Side-chain preferences of a nanobody against a Methanomicrobiales nucleotidyltransferase

A tryptophan on a beta strand marks this site, with valines and an isoleucine on strand positions nearby and a tyrosine and several charged residues on the flanking helices. The target is a polymerase beta nucleotidyltransferase domain-containing protein from Methanomicrobiales, possibly a single domain of it, and the binder is a 115-residue nanobody. All structures and binding outcomes here are computed predictions, not lab measurements.

Target sequence: MAERRLTEKSREAIVRILTRNGADWIAVFGSYARGDAGAASDIDILVRFARKKSLFQLVRIEDELRRALGRDVDLVTENAVSPYLADAIYRDAVVIYDAGGPRISPPHP

Starting nanobody: QLQLVESGGGLVQAGGSMRLSCAASRNINNYNMGWHRQAPGKQRELVAKIISFFTFYADSVKGRFTISRDNTKNTVYLQMNSLKVEDTAVYYCAATRYETGESYWGQGTQVTVSS

Predicted structure:
């Protein structure tokens, strides 16, 4: 009931699969980040890859995630975030992996 | 176990400025950090959060408040400018660990804005 969040095992699998494919930053958003996921909820993942991925590569990575997690996954790259949805995504977003290095977090008005 | 301690609150006149600090008991590199507030009789609300290169601000504070973090000091800040009476609340620092999703909260600091 209150356990409507990603398990540590699922977080680990997401991080492993995405970093193996070159991700350097990963966040979860939507219902799993808010803690109100239901039985039919997709896992919404925001990701930054060090190198751009083709749509074919993204579909393949999504399929690998789906098989590992047993749930549908919506994989959104950082540069594909719509300006109209950005506030909602960032309000919910919870980082689960960051490769590190110097970080610049510019203020938003 | 992460402990968070807020400071810098107090009484300030409307139109004034104030800076809140949140000191963490350990390294915060792998934590999502944010500020929430709760006014009397109201629900606690997210004010600002910082997620790597992104920040989020509630509409009511956009352009007036700035969140920042200093990982070398294990501290998160909230710079509050052009304060309004409506900003009066207890302000809480919150953290969510990357690896586990566990959340930690400070005890809060009172901010009172007088007209």
């Amino acid at each position: 009931m209150a356990e409507r969040r990603l398990t540590e095992k699922s977080r680990e699998a997401i991080v492993r699969i995405l970093t193996r494919n070159g991700a350097d930053w990963i966040a979860v958003f939507g219902s799993y980040a808010r803690g109100d996921a239901g039985a039919a909820s997709d896992i919404d993942i925001l990701v930054r890859f060090a190198r751009k991925k083709s749509l074919f590569q993204l579909v393949r990575i999504e399929d690998e995630l789906r098989r590992a997690l047993g749930r549908d996954v919506d994989l959104v790259t950082e540069n594909a975030v719509s300006p109209y949805l950005a506030d909602a995504i960032y309000r919910d977003a919870v980082v689960i992996y960051d490769a590190g290095g110097p970080r610049i977090s510019p203020p938003h008005p | 176990q992460l402990q968070l301690v807020e400071s810098g609150g107090g009484l300030v006149q409307a139109g004034g400025s104030m800076r809140l600090s949140c000191a963490a008991s350990r390294n915060i590199n792998n934590y999502n950090m944010g500020w929430h507030r709760q006014a009397p009789g109201k629900q606690r609300e997210l004010v600002a959060k910082i997620i790597s290169f992104f920040t989020f601000y509630a509409d009511s504070v956009k352009g007036r408040f700035t969140i920042s973090r200093d990982n070398t000091k294990n501290t998160v800040y909230l710079q509050m400018n052009s304060l309004k009476v409506e900003d009066t609340a207890v302000y809480y620092c919150a953290a969510t660990r990357y690896e586990t999703g566990e959340s930690y909260w400070g005890q809060g600091t009172q901010v009172t804005v007088s007209s």

Numbering is sequential along each chain, with no antibody scheme. At the start, the binder's CDR2 lies across target W25, Y90 and R91, while N32 of CDR1 and Y98 of CDR3 meet the strand around target V95. Each trial makes substitutions in the parent sequence, meaning the best binder so far.

In trial 1, F56V with E99F likely loses heavily on binding against the parent sequence. Binder F56 in CDR2 rests on target D87, Y90 and R91, and E99 in CDR3 only grazes target E8 and R11. The variant has no reliable placement. Valine may be too short to cover that helix, though either substitution could be responsible.

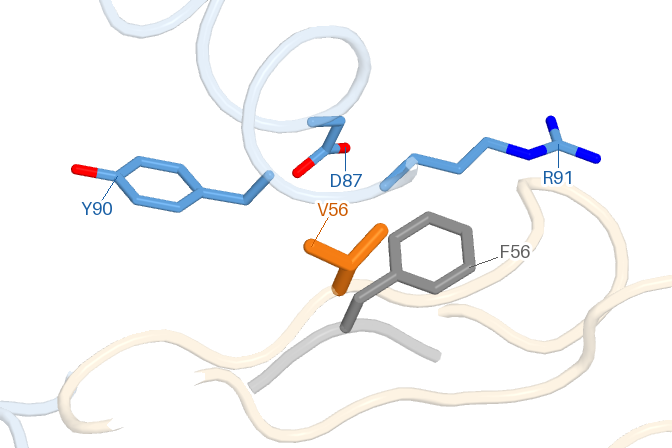
F56V beside target D87, Y90 and R91, with the old side chain gray, the new one orange and target residues blue. Throughout, dashed lines are the polar contacts of just the one model drawn; a bond that most other predictions lack is treated as absent in the text.

In trial 2, the I51V and F53I mutant looks like a large step backward in predicted binding. In the parent's CDR2, I51 touches target V95, and F53 lies against target R48, R103 and I104. Both positions stay hydrophobic, yet no convincing complex forms, which suggests that shape matters too.

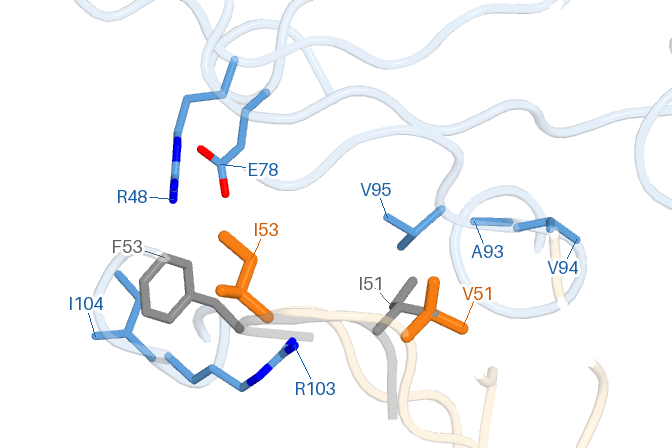
I51V and F53I among target R48, V95, R103 and I104.

Following Y98W in trial 3, the binder is expected to bind much less tightly. Binder Y98 sits on target V95, I96 and D98, and its backbone hydrogen-bonds to target R11. The tryptophan variant's contacts are uncertain, but its larger ring plausibly fits this strand poorly.

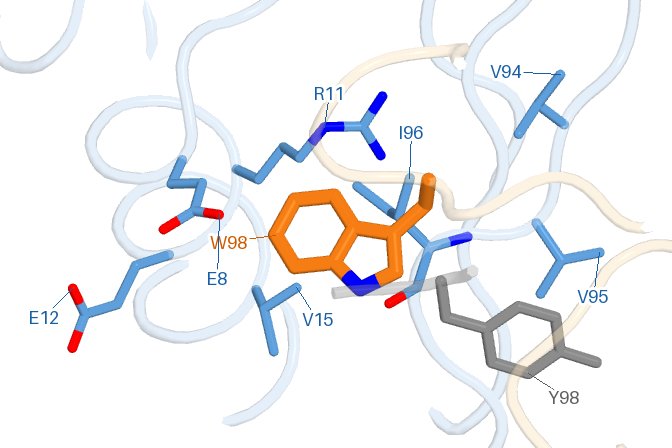
Y98W laid onto the parent's pose, near target R11, V95 and I96.

With S52Y introduced in trial 4, predicted affinity falls sharply. Binder S52 in CDR2 tucks against target W25 and hydrogen-bonds to both it and target D98. The variant finds no settled position, perhaps because a tyrosine ring needs more room than this spot offers.

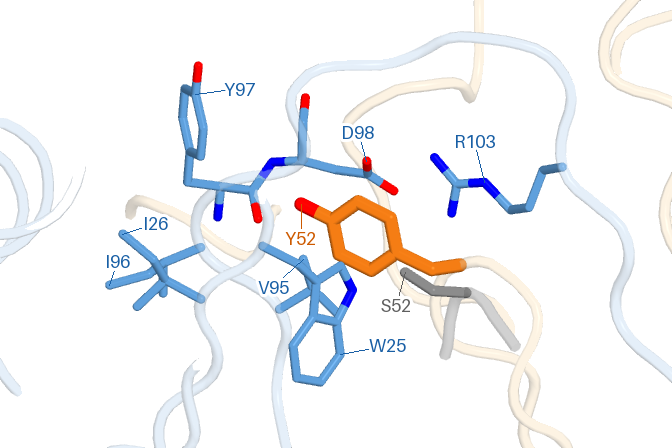
S52Y laid onto the parent's pose, near target W25, V95 and D98.

In trial 5, S52G with E99F likely binds far more weakly than the parent sequence. Glycine removes the hydroxyl that reaches target W25 and D98, while phenylalanine replaces a charge near target E8 and R11. No dependable complex emerges, and the two effects cannot be separated.

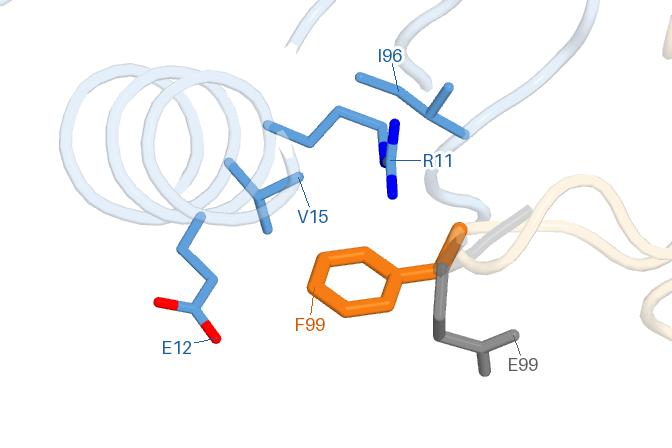
E99F near target R11, E12, V15 and I96.

In trial 6, the E99G mutant looks like a major setback in modelled binding. Binder E99 hardly meets target E8 and R11, and the variant cannot be placed with confidence, so contacts do not explain the result. Glycine may loosen CDR3 next to Y98, or the negative charge may be useful near target R11.

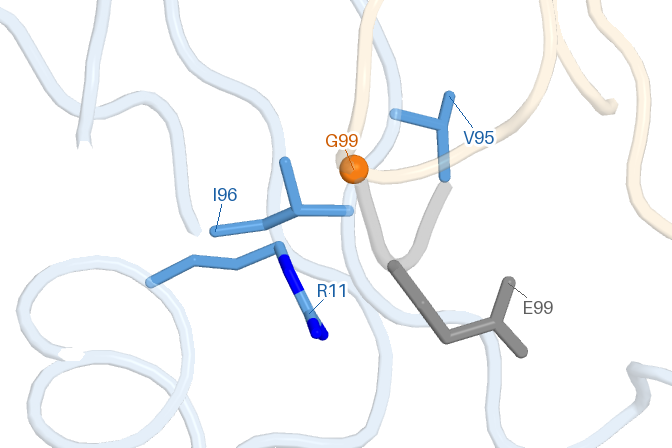
E99G near target R11, V95 and I96.

Following F56N and Y57L in trial 7, binding is predicted to be much weaker. A small polar amide replaces the ring covering target D87, Y90 and R91. Binder Y57 has no consistent contact with the target, though it could support CDR2. The variant's placement is unresolved, so lost packing at 56 is only a candidate cause.

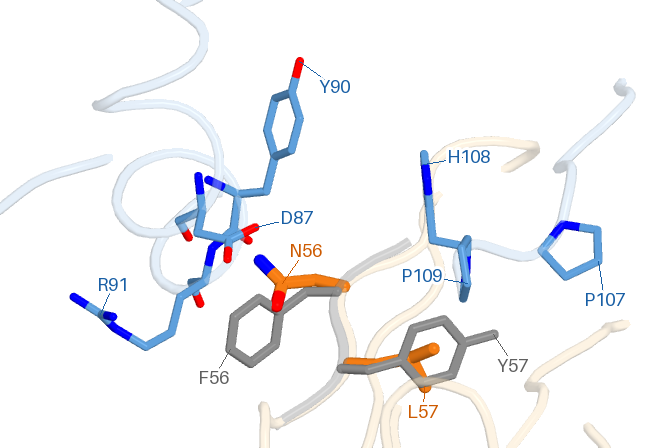
F56N and Y57L laid onto the parent's pose, with target D87, Y90, R91 and H108.

With S52K and T100I in trial 8, computed affinity drops steeply. A long, charged lysine replaces the compact serine at target W25, and CDR3 loses a hydroxyl at the fringe of target E8 and R11. Lysine could in principle pair with target D98, but no trustworthy complex supports that.

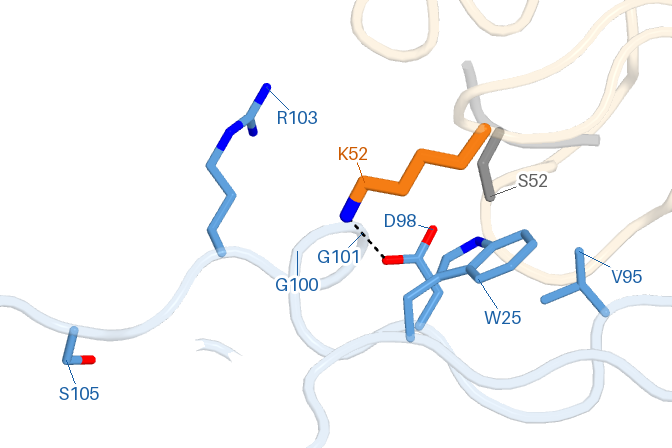
S52K among target W25, V95, D98 and R103.

In trial 9, S52M likely loses to the parent sequence by a wide margin. Methionine cannot reproduce serine's hydrogen bonds to target W25 and D98, and the variant has no clear binding mode. Together with S52Y, this suggests that even a flexible side chain can be too large here.

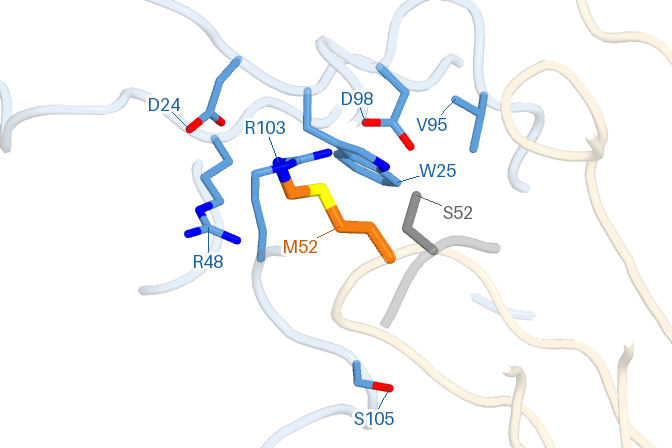
S52M among target W25, R48, D98 and R103.

In trial 10, the F53P mutant looks like a large improvement in predicted binding. Binder F53 lies against target R48, R103 and I104, whereas P53 rests on target W25. Neighboring binder S52 gives up its packing on W25 and its side-chain hydrogen bonds to target W25 and D98, and bonds to W25 through its backbone instead. Proline rings stack well on tryptophan, and the restricted backbone may also hold CDR2 in a suitable turn. This variant becomes the parent sequence.

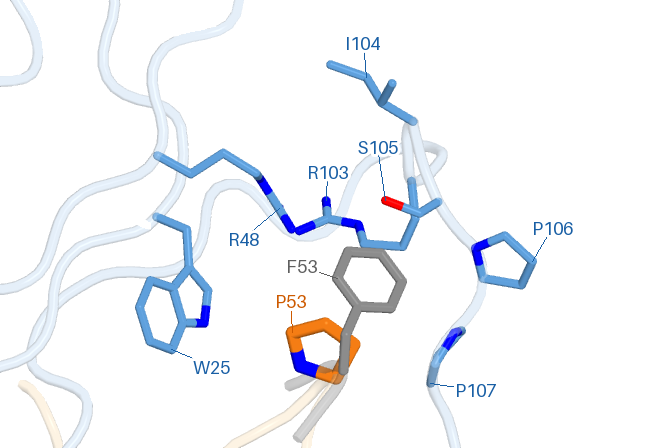
F53P with target W25, R48, R103 and I104.

Following T100R and G101A in trial 11, the binder is expected to hold the target far less tightly. In the parent's CDR3, T100 now leans on target E8, and G101 brushes target R11. The variant's contacts are undefined. Arginine might be repelled by R11, or alanine might restrict a bend in the loop.

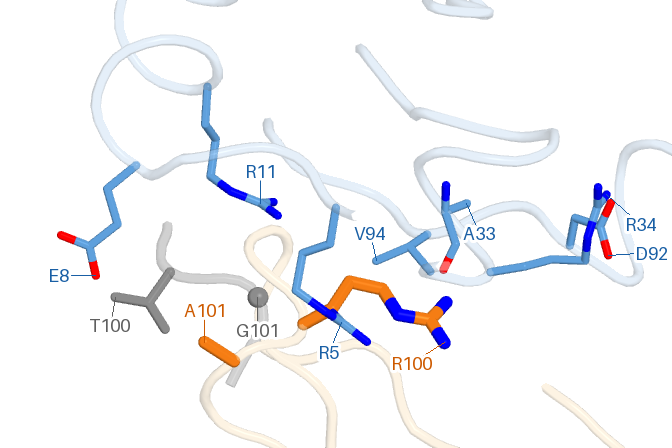
T100R and G101A laid onto the parent's pose, near target E8 and R11.

With F54V and E99D in trial 12, predicted affinity falls a long way. Binder F54 in CDR2 spans target W25, E78 and Y90, and valine probably cannot reach both aromatic rings. Aspartate keeps the charge near target R11 on a shorter side chain. The pair yields no reliable complex, and neither substitution is tested alone.

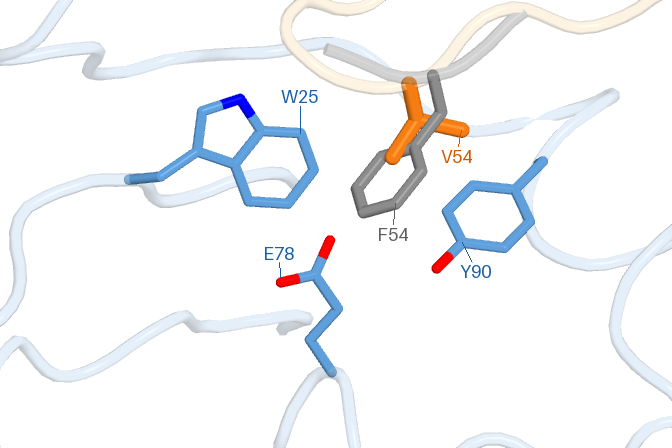
F54V with target W25, E78 and Y90.

In trial 13, T55S with R97V likely binds much more weakly than the parent sequence. Binder position 55 in CDR2 has no lasting target contact before or after, and valine loses the faint contact of CDR3's R97 with target R11. The binder shifts, and its Y98 loses the backbone hydrogen bond to R11, which points to an indirect effect on loop shape.

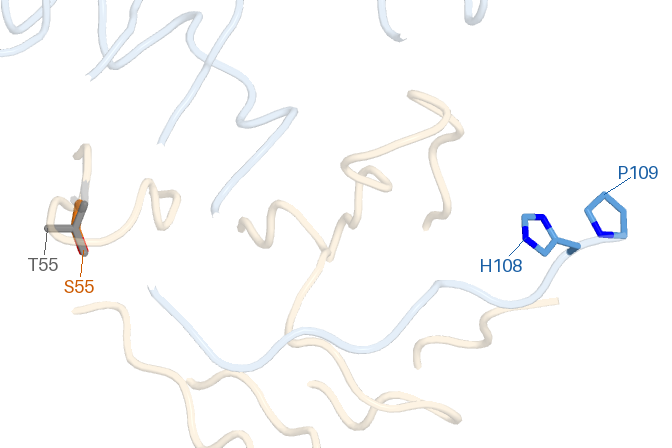
T55S with target H108 and P109.

In trial 14, the S52G and Y98L mutant looks like a long step backward in computed binding. Binder S52 now bonds to target W25 through its backbone, which glycine could also do, while leucine removes the flat ring lying on target V95 and I96. That makes Y98L the likelier cause, though the variant has no firm placement to confirm it.

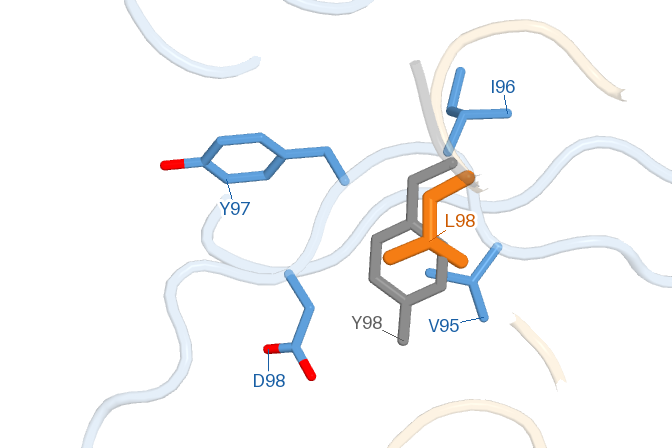
Y98L laid onto the parent's pose, beside target V95, I96, Y97 and D98.

Following T100D in trial 15, binding is predicted to be far weaker. Binder T100 sits against target E8, so aspartate would bring two negative charges together. Repulsion is a reasonable inference, although the new contacts cannot be established.

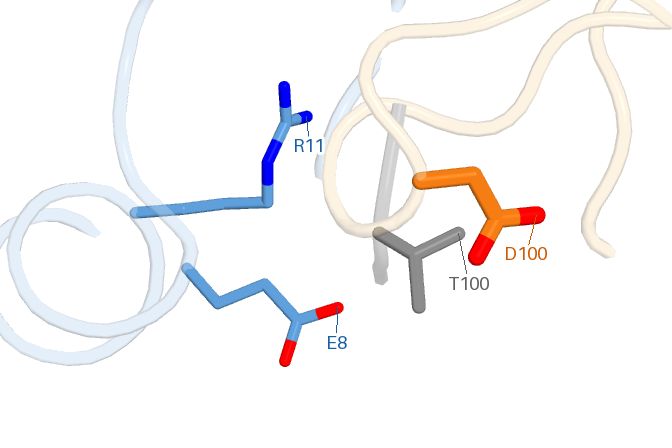
T100D laid onto the parent's pose, beside target E8 and R11.

With I51L and S52G in trial 16, predicted affinity rises. In the parent sequence, I51 touches target W25 and Y90. L51 instead nestles against target Y90, A93 and V95, and takes over the backbone hydrogen bond to W25 from position 52. G52 only skims target W25, V95, D98 and R103. Leucine's shape may suit this hydrophobic patch, and glycine may let the turn adjust, but neither earns the credit alone. Both are carried forward.

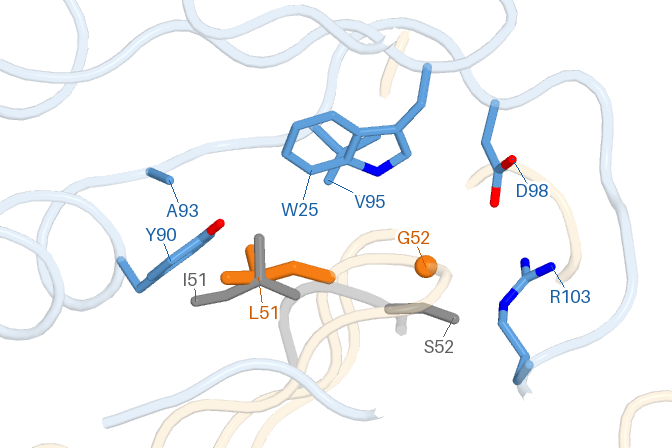
I51L and S52G with target W25, Y90, A93 and V95.

In trial 17, F56L with E99F likely loses heavily against the parent sequence. Leucine replaces the ring on target Y90 and R91, and phenylalanine replaces the glutamate near target E8 and R11. No credible complex results. An aromatic face may suit that helix best, but position 56 is never changed alone, and trial 6 shows that position 99 is itself sensitive.

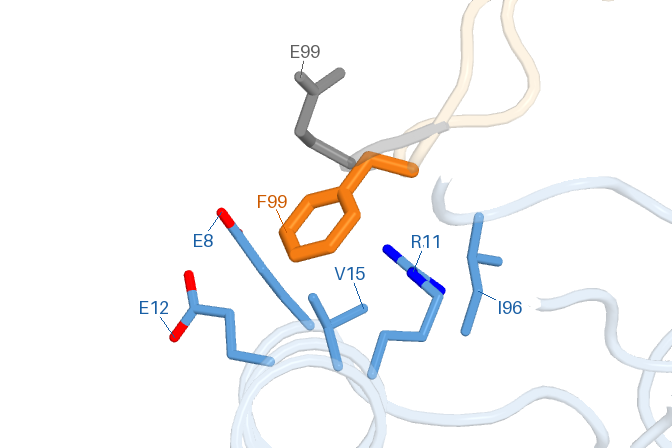
E99F near target E8, R11, E12, V15 and I96.

The best design overall comes from trial 16. It carries I51L, S52G and F53P, and is predicted to bind far better than the start, with a confidently modelled interface.

Final nanobody: QLQLVESGGGLVQAGGSMRLSCAASRNINNYNMGWHRQAPGKQRELVAKILGPFTFYADSVKGRFTISRDNTKNTVYLQMNSLKVEDTAVYYCAATRYETGESYWGQGTQVTVSS

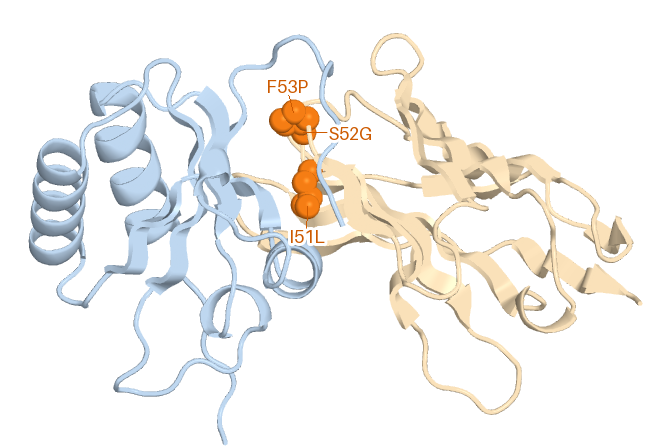
The whole final complex, with the target pale blue, the binder pale orange and side chains that differ from the start as orange spheres.

The predictions favor a compact, hydrophobic CDR2 around target W25 and Y90. In the binder, that means leucine at 51, a very small residue at 52, proline at 53 against target W25 and R103, and retained phenylalanines at 54 and 56. In CDR3 they favor tyrosine at 98 along target V95 to D98, glutamate at 99, and threonine at 100 against target E8.

Several polar contacts remain untested. Binder N32 hydrogen-bonds to the backbone of target V95, and binder K49 to that of target Y90, R91 and A93. Binder K62 forms a salt bridge with target D87, which also lies close to the like charge of binder D59.

Among single substitutions, the predictions disfavor bulk at 52, tryptophan at 98, glycine at 99 and aspartate at 100. Paired substitutions argue, less directly, against removing the aromatic rings at 54, 56 and 98, and against assuming that a loop residue with little target contact is free to vary.